# Substitutions in a nanobody against ribosomal protein bS16

The starting design was a 126-residue nanobody with all three binding loops set against small ribosomal subunit protein bS16 from the Parcubacteria group. None of these binders was made or tested; structures and binding effects alike were predicted.

Target sequence: MLTIRLQRVGRANDPNFRVVVVESKRAPRSGSFIEVLGSYNPRGKRTIQLKENRIRHWISHGAQTSATVHNLLVDAKIIEGKKRPV

Starting nanobody: QVQLQESGGGLVQAGGSLTLSCAVSGLTFSSLDMGWFRQAPGKEREFVAAINRILSYTYYTDSVKGRFTISRDNAKNTVFLQMNSLKPEDTAVYYCAANTKFTEVDYSRPESYPYWGQGTQVTVSS

Backbone model:
């Protein structure tokens, strides 16, 4: 099963994230993913970048989204729907 | 019609605690970054704390770190500010603020927040 989720990168006290598509049955080893689909830096000057066309591609091929990614894509107007509880 | 309504302010002795709440309506709360600001008489509005919409990361001005905790409850459309170990210097009107911007946001700047509450007075007596 293909899943789009956030992958934590960076230092423990300096969080940064990638949006990645992964095969969900794989062991959650750091850095294991098929493709990077965007970035999220949550610090005091927050930035978000999303590769809309690549995200739509993977969703069209049956990729599922984590609740956090689903909500992010709704906010970005890449998908429609209600926000999920997280 | 967007509304941000603060509550929980009041008079408290130094060393005491208060919990501020801010109820939000008219927007999808889970799509908001939320902030608390405060303004003492004769001073400019200053940043206190913020909580983002993605994984609920928190940010604090240095003078409140370790004493104040911001949190959110998306089911209740409410952001909270738990204020412990209050000092007379914390006396101010506290404002709740909401940011809907998606891509790039400086949480500490008032200009990042298009929506504001009316404020609630917190008075810390010595």
């Amino acid at each position: 099963m293909l899943t789009i989720r956030l992958q934590r990168v960076g230092r423990a006290n300096d969080p940064n994230f990638r949006v990645v598509v992964v095969e969900s049955k794989r062991a959650p080893r750091s850095g294991s993913f098929i493709e990077v689909l965007g970035s999220y830096n949550p610090r005091g000057k927050r930035t978000i970048q999303l590769k809309e066309n690549r995200i739509r591609h993977w969703i069209s091929h049956g990729a599922q989204t984590s609740a956090t990614v689903h909500n992010l894509l709704v906010d970005a107007k890449i998908i429609e729907g209600k926000k999920r509880p997280v | 019609q967007v509304q941000l309504q603060e509550s929980g302010g009041g008079l408290v002795q130094a060393g005491g605690s208060l919990t501020l709440s801010c109820a939000v309506s008219g927007l999808t709360f889970s799509s908001l970054d939320m902030g608390w600001f405060r303004q003492a008489p004769g001073k400019e509005r200053e940043f206190v704390a913020a909580i983002n919409r993605i994984l609920s990361y928190t940010y604090y001005t240095d003078s409140v770190k370790g004493r104040f905790t911001i949190s959110r409850d998306n089911a209740k459309n409410t952001v909270f500010l738990q204020m412990n170990s209050l000092k007379p210097e914390d006396t101010a009107v506290y404002y709740c603020a909401a940011n809907t911007k998606f891509t790039e946001v400086d949480y500490s700047r008032p200009e990042s927040y298009p929506y504001w509450g009316q404020g609630t007075q917190v008075t810390v007596s010595s």

Residues are numbered sequentially along each chain, not by an antibody scheme. The binder's CDR1 loop met the target's Asp75 and Lys83, CDR2 covered the surface around target Phe17 and Tyr40, and CDR3 ran along target Gly44 to Ile48, pairing backbone with backbone. Each step altered the template, meaning the best design up to that point.

## Step 1: Proline in place of Asp33, aspartate in place of Ile54, valine in place of Phe102

The binder's Asp33 had formed a salt bridge with target Arg46. Its Ile54 had rested on target Tyr40 and Ile48, and its Phe102 on a largely nonpolar patch including Ile48, Leu50 and Leu72. Together, the substitutions were predicted to leave the nanobody far less able to bind, and they were dropped. The variant could not be placed reliably on the target. Lost charge pairing and lost nonpolar contact were both plausible causes, but no single substitution could be blamed.

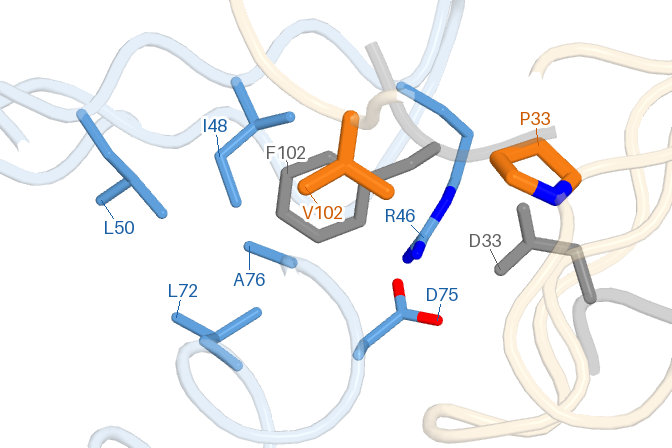
Valine in place of Phe102 and proline in place of Asp33 (old side chains gray, new orange), with target Arg46, Ile48, Leu50 and Leu72 in blue. The close-ups each come from a single predicted structure, whose polar contacts are dashed; only those that persist from model to model count as bonds in the text.

## Step 2: Aspartate in place of Asn52

The binder's Asn52 had hydrogen-bonded to target Tyr40. With aspartate there, the modelled hold on the target was much stronger, and this variant became the template. Asp52 kept the hydrogen bond. Nearby, binder Ile54 lost its backbone bond to Tyr40 but gained contact with target Arg46, while binder Leu55 settled against Tyr40. A negative charge near Arg46 probably helped, perhaps along with this repacking.

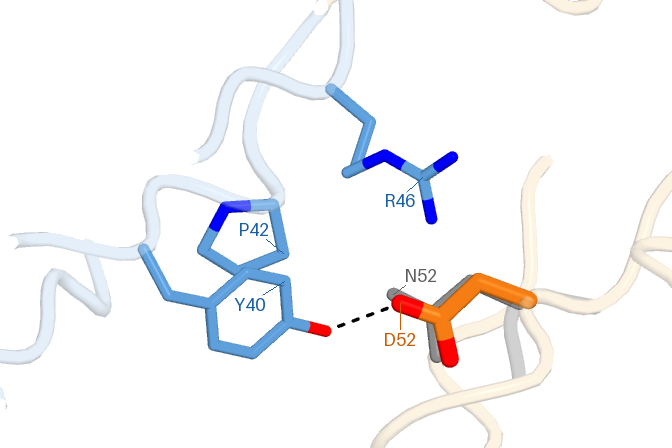
Aspartate in place of Asn52, with target Tyr40, Pro42 and Arg46.

## Step 3: Alanine in place of Ser31

The binder's Ser31 had hydrogen-bonded to target Asp75 and Lys83. Alanine yielded a much looser binder in the prediction and was not kept. It only grazed those residues, suggesting that the missing hydroxyl had anchored CDR1.

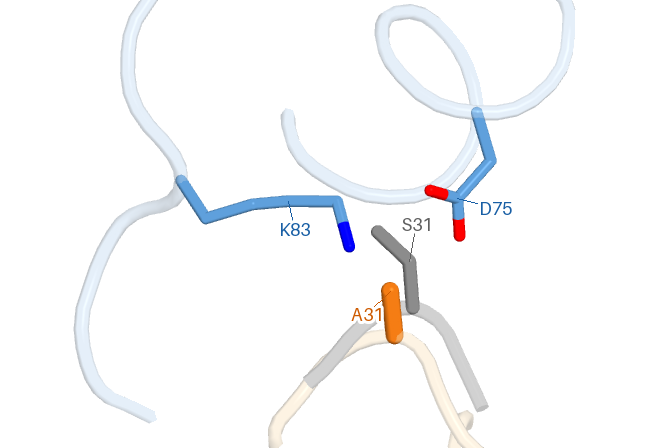
Alanine in place of Ser31, with target Asp75 and Lys83.

## Step 4: Methionine in place of Tyr57

The binder's Tyr57 had lain against target Pro15, Phe17 and Pro42. The methionine variant was computed to perform much like the template, which was retained. Met57 reached only Pro42, so the ring's other contacts appeared dispensable.

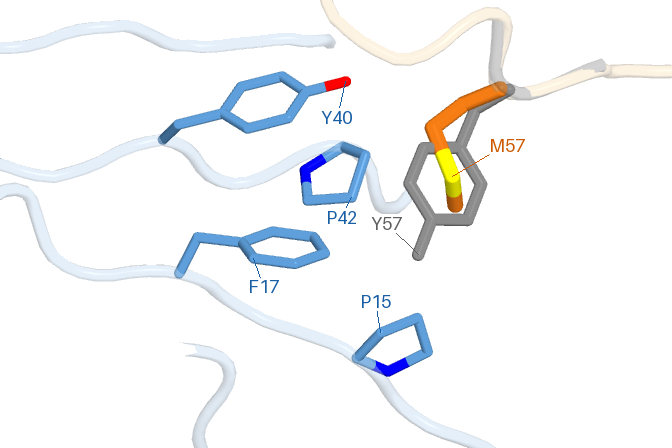
Methionine in place of Tyr57, with target Pro15, Phe17, Tyr40 and Pro42.

## Step 5: Lysine in place of Arg53

The binder's Arg53 had made a salt bridge with target Asp75, despite lying near the target's positive Arg46. The lysine variant showed greatly reduced predicted binding and was set aside. The bridge survived, but CDR3 contacts shifted: binder Phe102 left target Leu72, and binder Thr103 traded its backbone pairing with target Ile48 for other contacts there. Charge alone seemed insufficient, and arginine's reach or broader hydrogen bonding may have mattered.

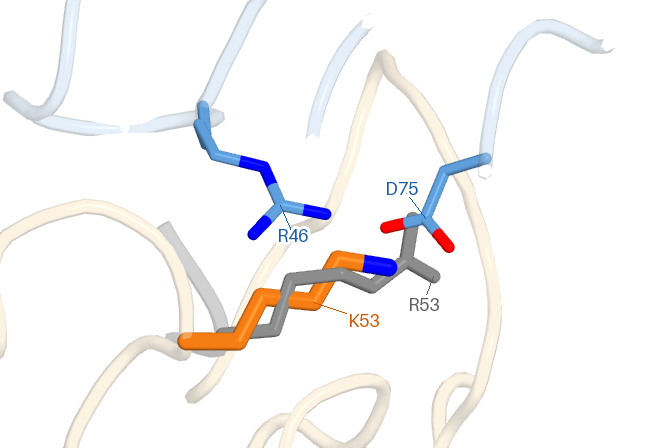
Lysine in place of Arg53, with target Arg46 and Asp75.

## Step 6: Arginine in place of Glu104

In the template, Glu104 had leaned on target Thr47. Arginine was expected to leave the nanobody about as able to bind, and was not adopted. Arg104 paired its backbone with that of target Arg46, an interaction needing no particular charge. Binder Phe102 and Thr103 changed contacts as in step 5, so those shifts alone probably did not explain the earlier loss.

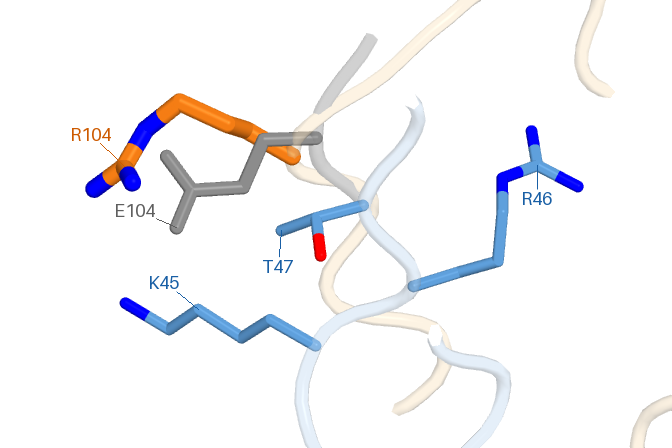
Arginine in place of Glu104, with target Lys45, Arg46 and Thr47.

## Step 7: Glycine in place of Ser31

This substitution removed the binder side chain that bonded to target Asp75 and Lys83. The variant's computed hold was much weaker, and serine stayed. Like alanine, glycine made scant contact with either residue, again pointing to the hydroxyl.

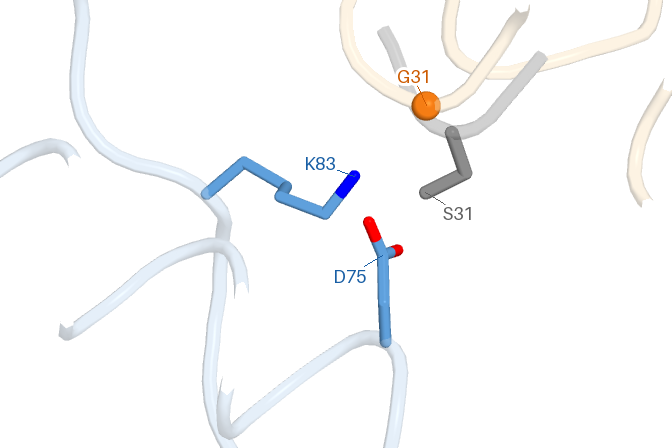
Glycine in place of Ser31, with target Asp75 and Lys83.

## Step 8: Arginine in place of Asp33

The binder's Asp33 had paired with target Arg46. Reversing its charge was predicted to yield a far looser binder, so the template stood. No dependable bound arrangement emerged, plausibly because an attraction had become a repulsion between arginines.

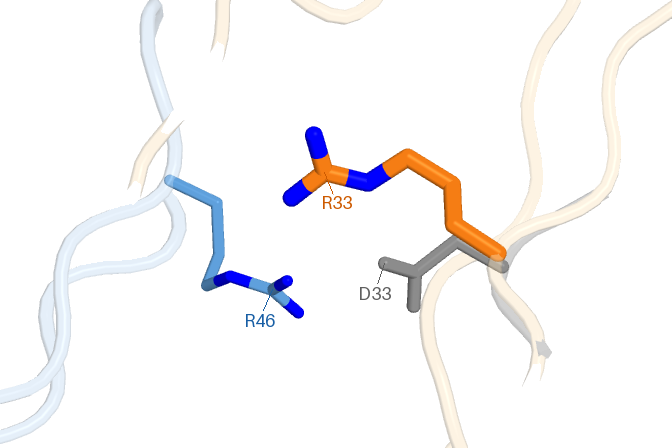
Arginine in place of Asp33, overlaid on the template's pose, with target Arg46.

## Step 9: Leucine in place of Ile54

The template's Ile54 had nestled among target Tyr40, Arg46, Ile48 and Leu72. The leucine variant fell far short of the template in predicted binding and was discarded. Leu54 kept Tyr40 and Leu72 and reached target Thr68, but lost Arg46 and Ile48. Since these side chains are isomers, the site seemed to select for shape, favoring a branch next to the backbone.

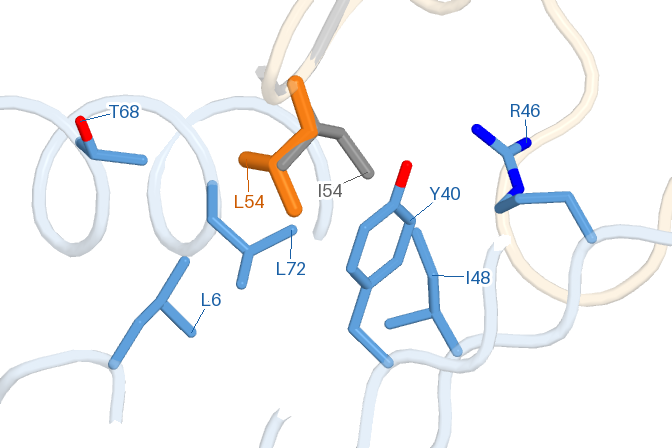
Leucine in place of Ile54, with target Tyr40, Arg46, Ile48, Thr68 and Leu72.

## Step 10: Alanine in place of Ile54

Here the same binder side chain, with its contacts from target Tyr40 to Leu72, was trimmed to a methyl group. The variant showed sharply reduced binding in the model and was dropped. Its position on the target was uncertain; alanine was probably too small to fill the site.

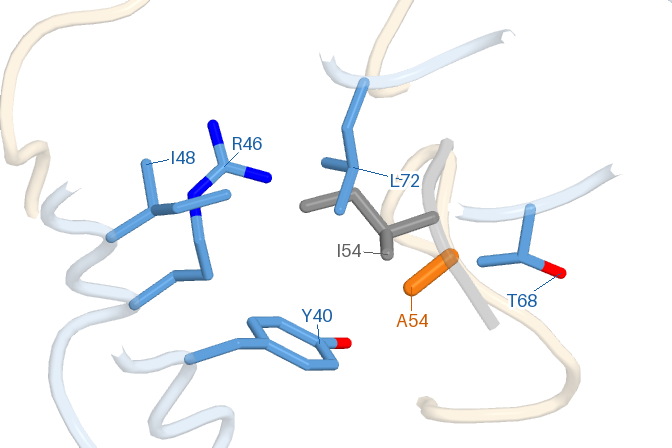
Alanine in place of Ile54, overlaid on the template's pose, with target Tyr40, Arg46, Ile48 and Leu72.

## Step 11: Glutamate in place of Arg53

The binder's Arg53 had bridged to target Asp75 while sitting close to target Arg46. Glutamate was predicted to leave the nanobody much less able to bind, and arginine remained. There was no trustworthy structure to inspect, but repulsion from Asp75 likely outweighed any attraction to Arg46.

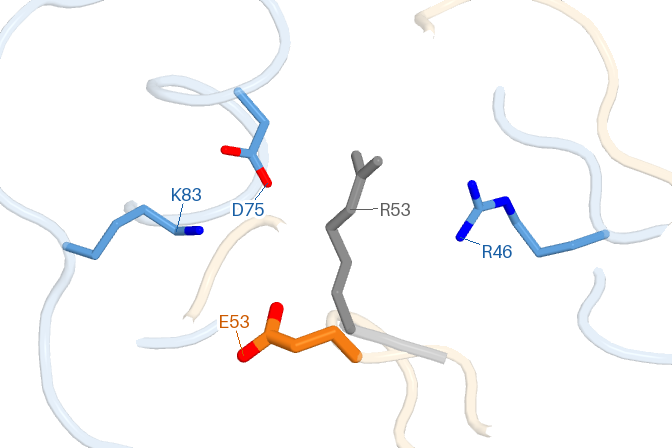
Glutamate in place of Arg53, overlaid on the template's pose, with target Arg46, Asp75 and Lys83.

## Step 12: Glutamine in place of Thr28

The binder's Thr28 had only brushed target Lys83. With glutamine, the expected hold was essentially unchanged, and the template stood. Gln28 did lie against Lys83, but this peripheral contact apparently added little.

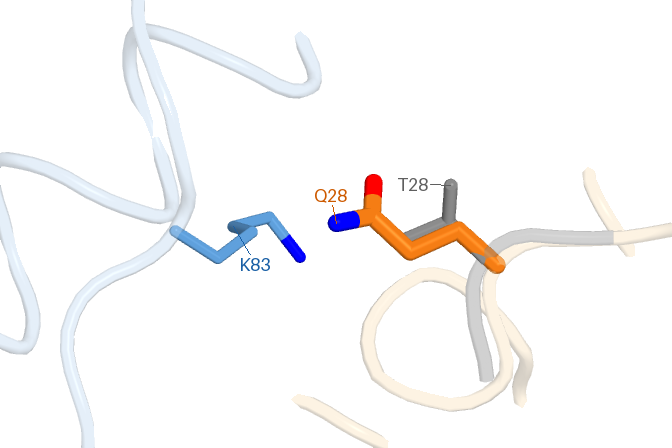
Glutamine in place of Thr28, with target Lys83.

## Step 13: Lysine in place of Glu104

The binder's Glu104 had touched target Thr47. Lysine yielded a binder computed to be roughly equivalent to the template and was not carried forward. Like arginine, it paired through its backbone with target Arg46, reinforcing the inference that charge mattered little here.

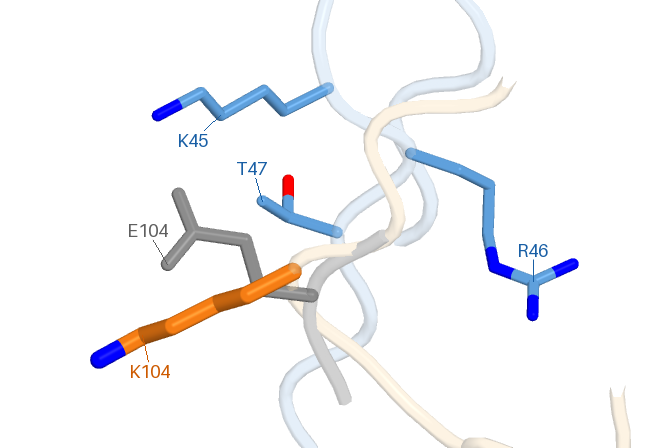
Lysine in place of Glu104, with target Lys45, Arg46 and Thr47.

## Step 14: Arginine in place of Ile54

The binder's Ile54 had occupied the space between target Tyr40, Arg46, Ile48 and Leu72. The arginine variant was predicted to underperform the template by a wide margin and was rejected. It found no convincing placement, presumably because a long cation suited neither the nonpolar residues nor Arg46.

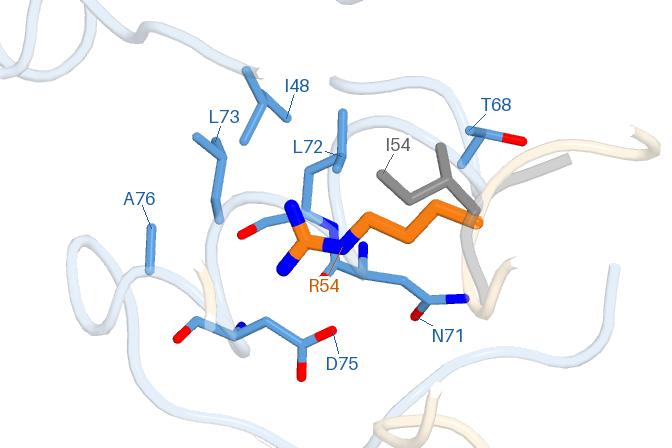
Arginine in place of Ile54, overlaid on the template's pose, with target Ile48, Thr68, Leu72 and Asp75.

## Step 15: Methionine in place of Ser30

The template's Ser30 had held target Lys83 through a backbone hydrogen bond. The methionine variant showed improved predicted binding and became the template. Met30 preserved that bond and also pressed against Lys83, probably exploiting the nonpolar stem of the lysine.

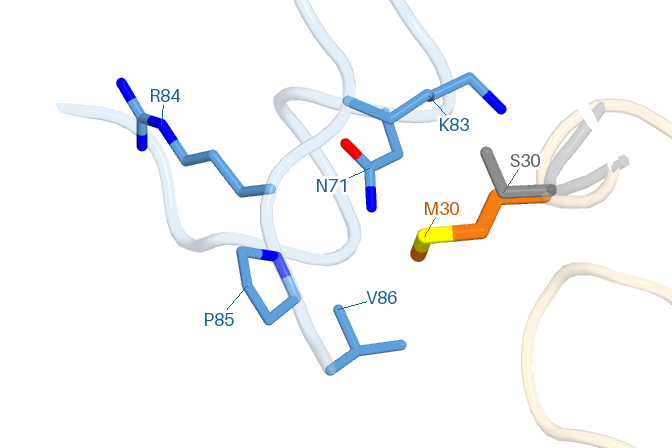
Methionine in place of Ser30, with target Asn71 and Lys83 to Val86.

## Step 16: Tryptophan in place of Thr103, glutamate in place of Pro110, alanine in place of Ser112

The binder's Thr103 had paired backbones with target Ile48, whereas its Pro110 and Ser112 had made no lasting target contact. The combination was predicted to leave the nanobody better able to bind, and it was kept. Trp103 retained the pairing and spread over target Ile48, Leu50 and Ala76, while Glu110 and Ala112 still lacked steady contact. The added nonpolar packing was a plausible explanation, but no variant separated it from possible effects of the other substitutions on the loop.

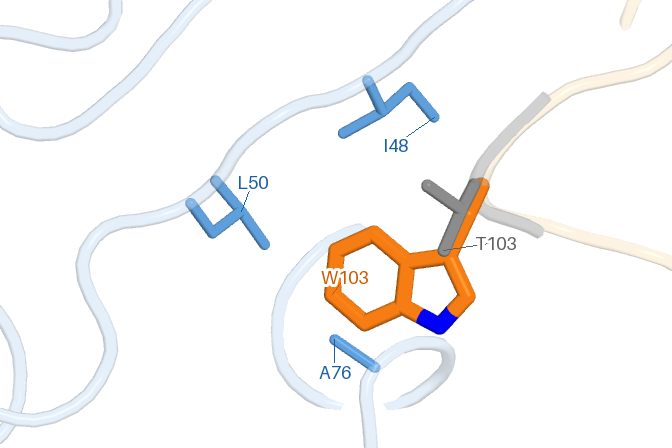
Tryptophan in place of Thr103, with target Ile48, Leu50 and Ala76.

## The resulting design

The best design carried Met30, Asp52, Trp103, Glu110 and Ala112. It was predicted to bind far better than the start, with a confidently modelled interface.

Final nanobody: QVQLQESGGGLVQAGGSLTLSCAVSGLTFMSLDMGWFRQAPGKEREFVAAIDRILSYTYYTDSVKGRFTISRDNAKNTVFLQMNSLKPEDTAVYYCAANTKFWEVDYSREEAYPYWGQGTQVTVSS

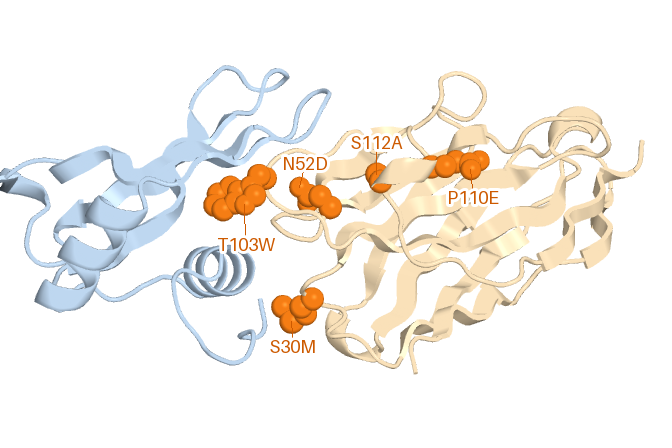
The whole final complex, with the target pale blue, the binder pale orange and side chains differing from the start as orange spheres.

## What this target wanted from a binder

The predictions favored charges matched to their local partners: binder Asp33 and Asp52 near target Arg46, and binder Arg53 against target Asp75. In CDR1 they favored a hydroxyl at position 31, bonding to target Asp75 and Lys83, and methionine at 30 alongside that lysine.

The target's nonpolar surface was best served by isoleucine at binder position 54. The best design also covered target Ile48 and Leu50 with aromatic residues at 102 and 103, though neither was varied alone, and kept CDR3 paired with the target's backbone. Binder positions 28, 57 and 104 tolerated the substitutions tried.

The predictions argued against reversing the charges at binder positions 33 and 53, removing the hydroxyl at 31, or putting a small or charged residue at 54. Even conservative substitutions, lysine at 53 and leucine at 54, carried large predicted costs.